The target is a Crp/Fnr family transcriptional regulator from Betaproteobacteria.

Target sequence: MQNPPPPFNQNHLLAALPPAELERLKPHLELVHMPLGDVLCESGGRLSYVYFPTSAIISLHYILENGSSSEVAGVGNEGLLGISLFMGGENTPTWATVQTAGYCYRLKGPLLLQEFNQGGPLQRVLLRYTQALITQISQTAVCNRHHTIEQQLCRWLLLTLDRLNSQELVMTQELIASMLGVRREGITEAAGKLQQAEIIRYRRGHITVLNRAGLEGHVCECYEVVKKEFERLFRDVKKS

Starting minibinder: RIEELLRAARELARRLRAQYDEAADDEGLDRPSALEQARFLVTLGYRHWRKRLPDSEAVRQMRRLLRAIRRAQAQ

All structures and outcomes here were computed, and none was measured in the lab.

## Variant 1: positions 5 and 22

L5T+E22M gave a predicted loss against the parent, the starting design. On the binder's first helix, Leu5 had rested against target Glu65 and Asn66, whereas the smaller Thr5 made no lasting contact. Glu22 had formed salt bridges with target Arg184 and Arg204, while uncharged Met22 only grazed Arg184. Either replacement could have been responsible.

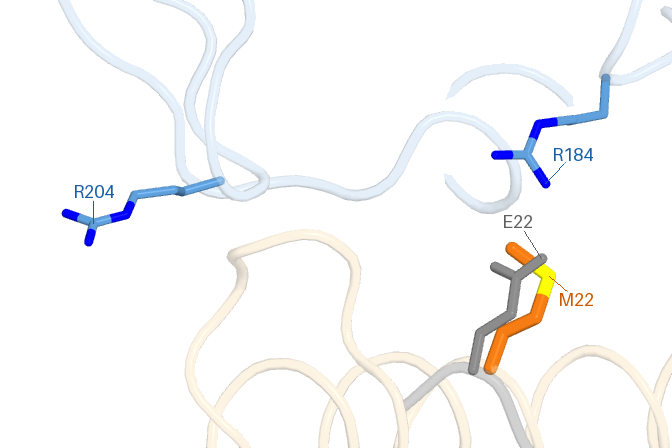
E22M beside target Arg184 and Arg204, with the old side chain gray, the new one orange and target residues blue. Throughout, dashed lines are the polar contacts of just the one model drawn; a bond that most other predictions lack is treated as absent in the text.

## Variant 2: positions 22 and 41

With E22Q+L41F, predicted affinity decreased. The model could not place this variant reliably, so only the old contacts offered clues. Gln22 removed the charge facing the target arginines. On the second helix, Leu41 had lain against target Glu174 and Leu175, where a rigid phenyl ring may have fitted poorly.

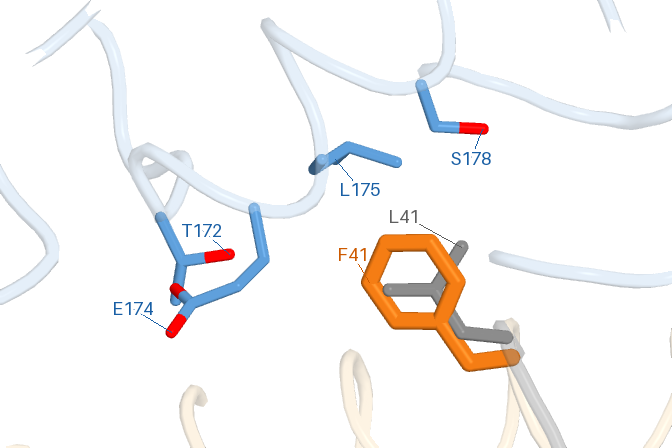
L41F with target Thr172, Glu174, Leu175 and Ser178.

## Variant 3: positions 15 and 30

R15N+D30E was predicted to be strongly deleterious and yielded no dependable pose. Binder Arg15 had only brushed target Glu174, but Asp30 had paired with target Arg203 and hydrogen-bonded to His206. Glutamate keeps the charge while adding a methylene, so reach may have mattered, although the lost charge at position 15 could also have contributed.

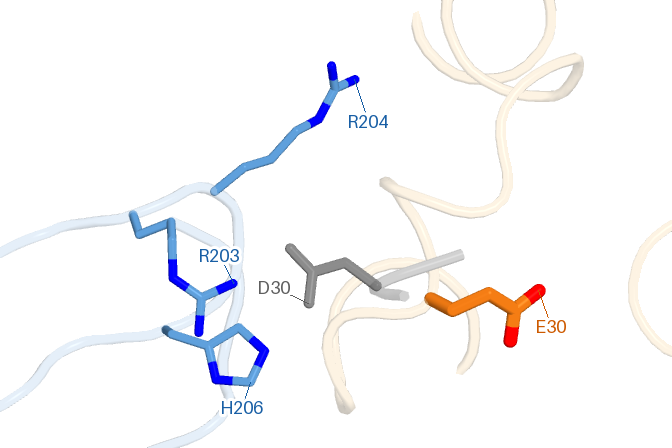
D30E overlaid on the parent's pose, near target Arg203, Arg204 and His206.

## Variant 4: position 1

R1E alone caused a large predicted loss, leaving the binder's placement uncertain. The N-terminal Arg1 had formed a salt bridge with target Glu65. Reversing its charge probably set two carboxylates against each other, which can cost more than simply removing an attraction.

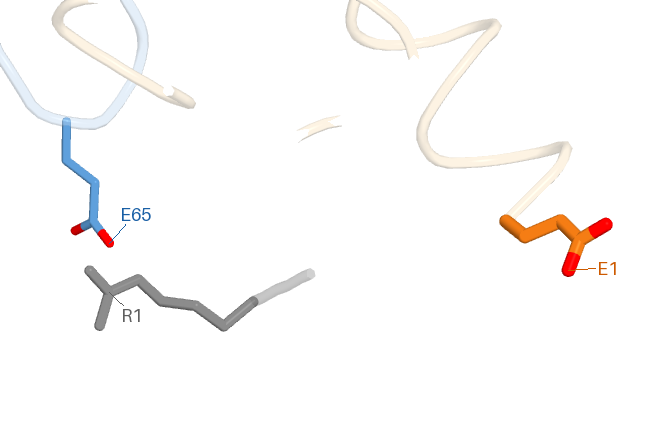
R1E overlaid on the parent's pose, beside target Glu65.

## Variant 5: positions 22 and 40

E22K+F40Y was predicted to be neutral, and the parent was kept. Lys22 brought a positive charge close to target Arg184. Phe40, on the second helix, had contacted target Leu36, Gly37, Thr97 and Leu175; Tyr40 gave up Leu36, reached Met179 and hydrogen-bonded to Thr97. Either Glu22's salt bridges mattered little or the tyrosine made up for them.

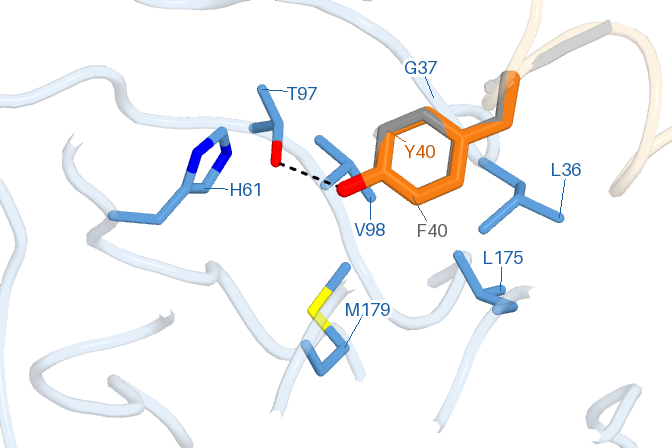
F40Y among target Leu36, Gly37, Thr97, Leu175 and Met179.

## Variant 6: positions 12 and 37

L12W+Q37N produced a predicted gain and became the parent. Leu12, on the first helix, had made no stable contact, but the larger Trp12 reached target Gly67 and hydrogen-bonded to the backbone of Asn66. An indole suits exposed backbone because it offers both a flat face and an NH donor.

On the second helix, Gln37 had hydrogen-bonded to target Val170 and Thr172. The shorter Asn37 kept the bond to Thr172's backbone and still touched Leu175. The contacts made Trp12 the more obvious candidate, but neither replacement was tested alone.

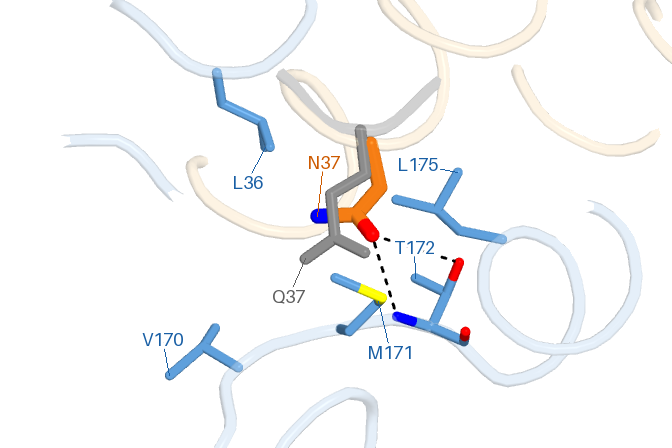
Q37N with target Val170, Met171, Thr172 and Leu175.

## Variant 7: position 49

W49H made the binder less likely to bind, by the model. Trp49, late in the second helix, had covered target Asn66 and Gly67. The smaller His49 only skimmed that loop, and neighboring His48 lost contact with Gly67. A broad ring seemed better suited to this surface.

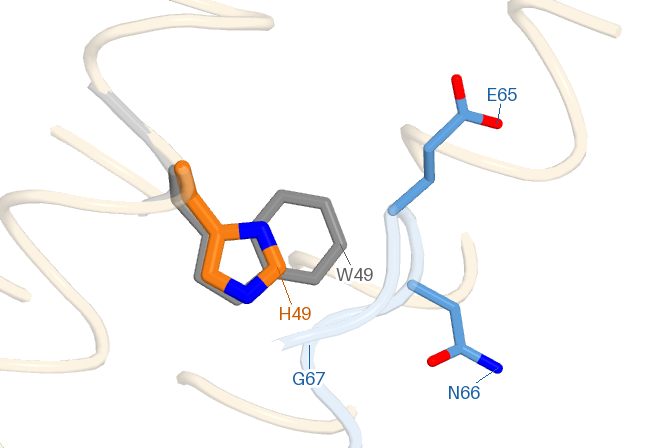
W49H next to target Glu65, Asn66 and Gly67.

## Variant 8: positions 26 and 34

Predicted affinity decreased sharply with D26K+A34G, and no reliable complex emerged. Asp26, in the loop after the binder's first helix, had formed a salt bridge with target Arg204, which lysine would be expected to repel. Ala34 had hardly touched target Thr172, but glycine's flexibility could have loosened the second helix.

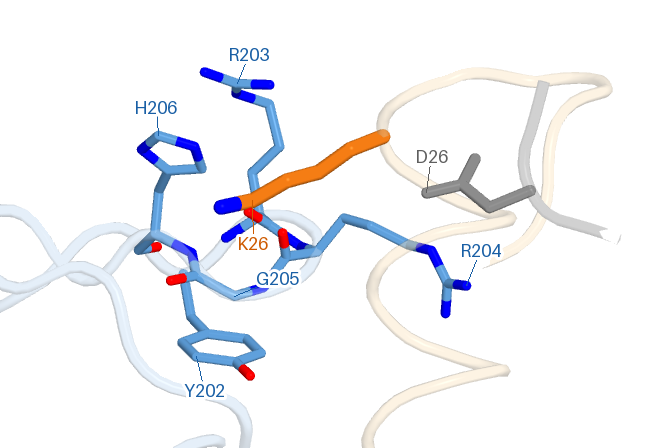
D26K overlaid on the parent's pose, near target Arg203, Arg204 and His206.

## Variant 9: positions 5 and 40

L5F+F40L led to a large predicted loss. Phe5 touched target Glu65 as Leu5 had. Leu40 kept target Gly37, Thr97 and Leu175 but lost Leu36, and perhaps filled this largely nonpolar patch less fully than a ring. Elsewhere, binder His48 and Trp49 both lost contact with target Gly67, so the disturbance spread beyond the replaced residues.

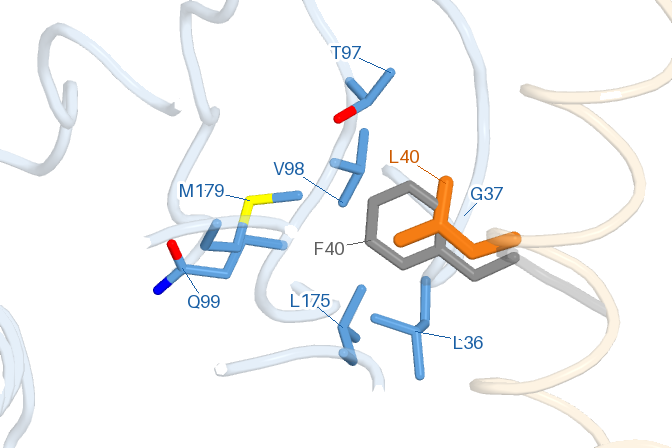
F40L with target Leu36, Gly37, Thr97 and Leu175.

## Variant 10: positions 40 and 47

F40L+R47M was predicted to be deleterious. Leu40 again fell short of target Leu36. On the same helix, Met47 preserved Arg47's packing against target Val39, Glu42 and Trp95, but could not form its salt bridge with Glu42. A second loss involving F40L added to the suspicion against it without isolating its effect.

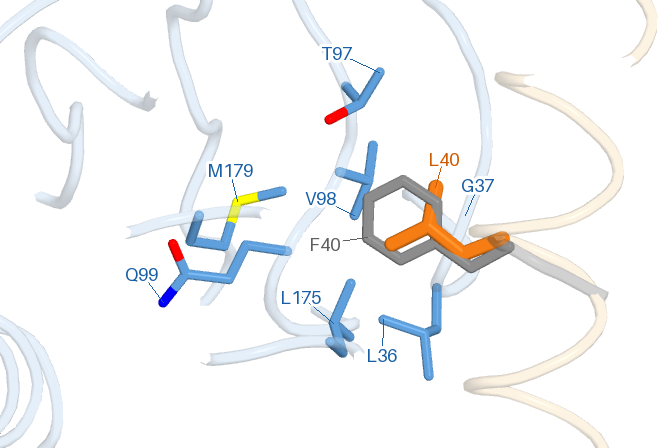
F40L in this variant, amid target Leu36, Gly37, Thr97 and Leu175.

## Variant 11: positions 36 and 53

E36D+L53V left predicted affinity essentially unchanged and was not carried forward. Asp36, on the second helix, leaned on target Leu36 just as Glu36 had. Position 53, in the following loop, made no persistent contact with either side chain. Both conservative replacements appeared to be tolerated.

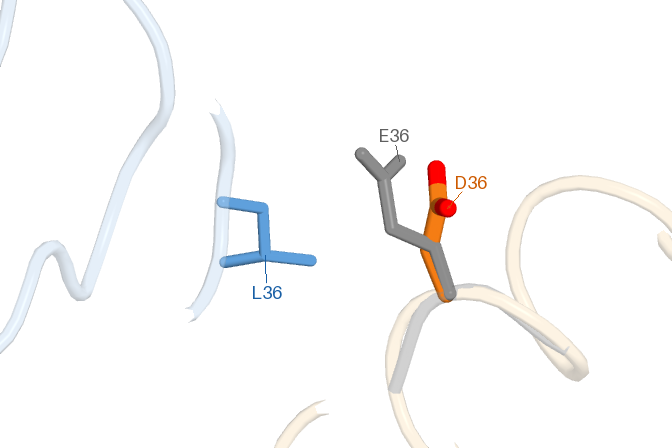
E36D beside target Leu36.

## Variant 12: position 37

By the model, N37L was far less likely to bind, and its pose could not be trusted. Asn37 had hydrogen-bonded to the backbone of target Thr172. Leucine is similar in size but cannot make that bond, and may have covered a polar backbone group while leaving it unpartnered. The site apparently needed polarity despite the nearby target Leu175.

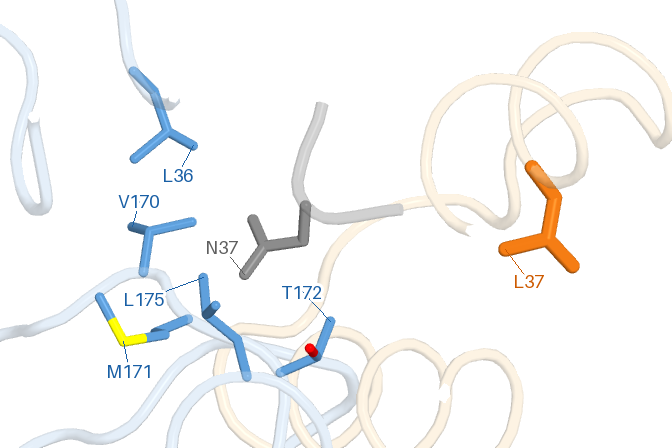
N37L overlaid on the parent's pose, with target Met171, Thr172 and Leu175.

## Variant 13: positions 30 and 48

A large predicted loss followed D30M+H48V. Met30 gave up Asp30's links to target Arg203, Arg204 and His206, and binder Asp26 lost its salt bridge too. Val48 touched target Ile63 and Trp95 but lacked His48's hydrogen bonds to the backbone of Leu64 and Glu65. Polar contacts vanished at both ends of the second helix, so their costs could not be separated.

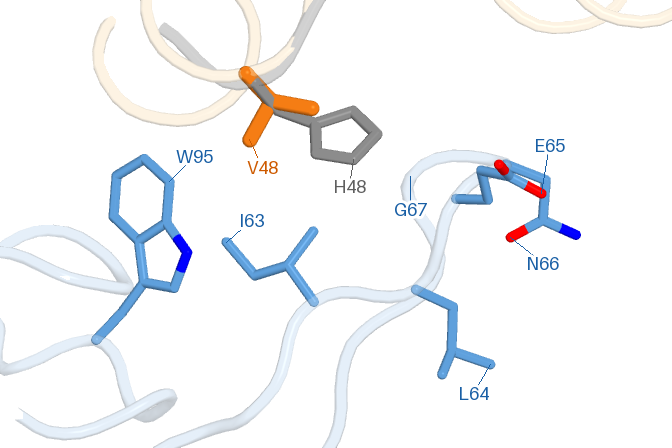
H48V with target Ile63, Leu64, Glu65 and Trp95.

## Variant 14: positions 1 and 19

R1H+Q19S made no appreciable predicted difference, so the parent stayed. Arg1 had no stable contact in this parent, while His1 hydrogen-bonded to target Glu65. On the first helix, the short Ser19 lost Gln19's contact with target Glu174. Tolerance of histidine suggested that R1E had suffered from its negative charge more than from the missing arginine.

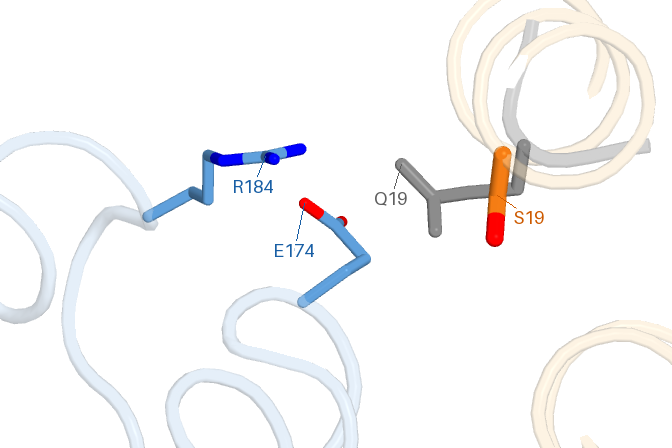
Q19S near target Glu174 and Arg184.

## Variant 15: positions 5 and 47

L5K+R47Q decreased predicted affinity steeply. Lys5 scarcely reached target Glu65, despite their opposite charges. Gln47 retained target Trp95 but lost Val39 and Glu42, salt bridge included. As with R47M, this fitted a preference for a long, positive side chain, though the replacement of Leu5 may have shared the blame.

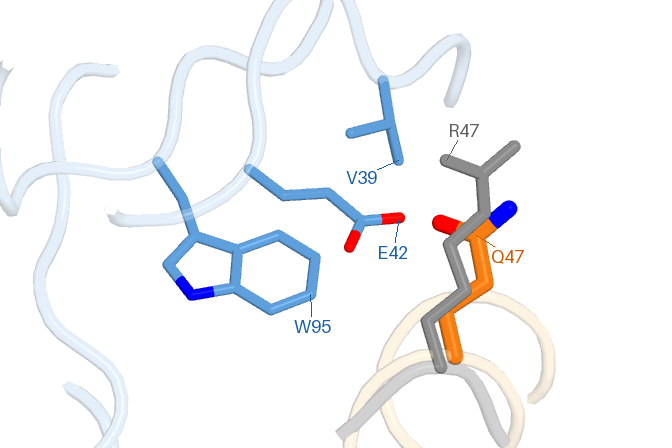
R47Q with target Val39, Glu42 and Trp95.

## Variant 16: position 45

G45Q was predicted to be beneficial and was carried forward. Gly45, in the second helix, had no side chain to offer the target. Gln45 hydrogen-bonded to the backbone of target Gly67, although binder His48 no longer lay against that residue. The new bond plausibly explained the gain, and glutamine also favors helices more than glycine does.

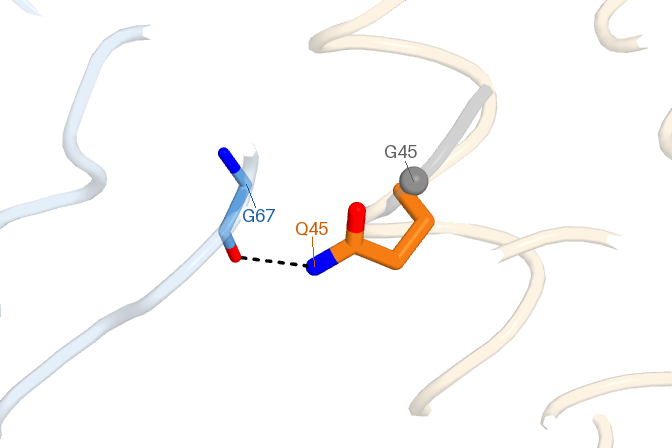
G45Q beside target Gly67.

## The final design

The best design carried L12W+Q37N+G45Q. It had a confidently modelled interface and a large predicted gain over the start.

Final sequence: RIEELLRAAREWARRLRAQYDEAADDEGLDRPSALENARFLVTLQYRHWRKRLPDSEAVRQMRRLLRAIRRAQAQ

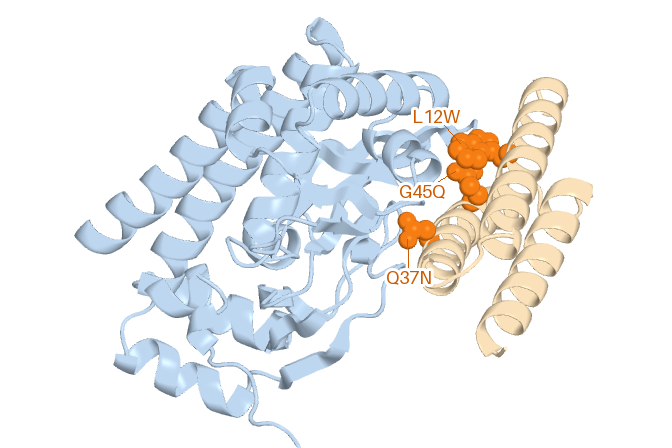
The final complex, with the target pale blue, the binder pale orange and the replaced side chains as orange spheres.

## What this target wants

The predictions favor a second helix that combines packing with well-placed polar groups. Binder Phe40, Leu41 and Leu44 formed its nonpolar center, against target residues including Leu175, Thr97 and Trp95. Position 40 seemed to prefer an aromatic ring, and position 37 an amide able to bond to the backbone of target Thr172.

Both gains added hydrogen bonds to the backbone of the target loop around Asn66 and Gly67. There the model favors Gln45 and a large ring at position 49, with Trp12 and His48 supplying further backbone bonds and Leu5 resting on target Glu65.

At the edges, the predictions favor complementary charge: binder Asp26 and Asp30 near target Arg204 and His206, and binder Arg47 and Lys51 against target Glu42. Binder positions 19, 22, 36 and 53 looked more permissive.

The clearest things to avoid, each predicted to be harmful on its own, were an acid at position 1, leucine at 37 and a smaller ring at 49. Replacing Leu5, Asp26, Asp30, Leu41, Arg47 or His48, or putting leucine at 40, also accompanied predicted losses, but only in pairs, so those warnings are less certain.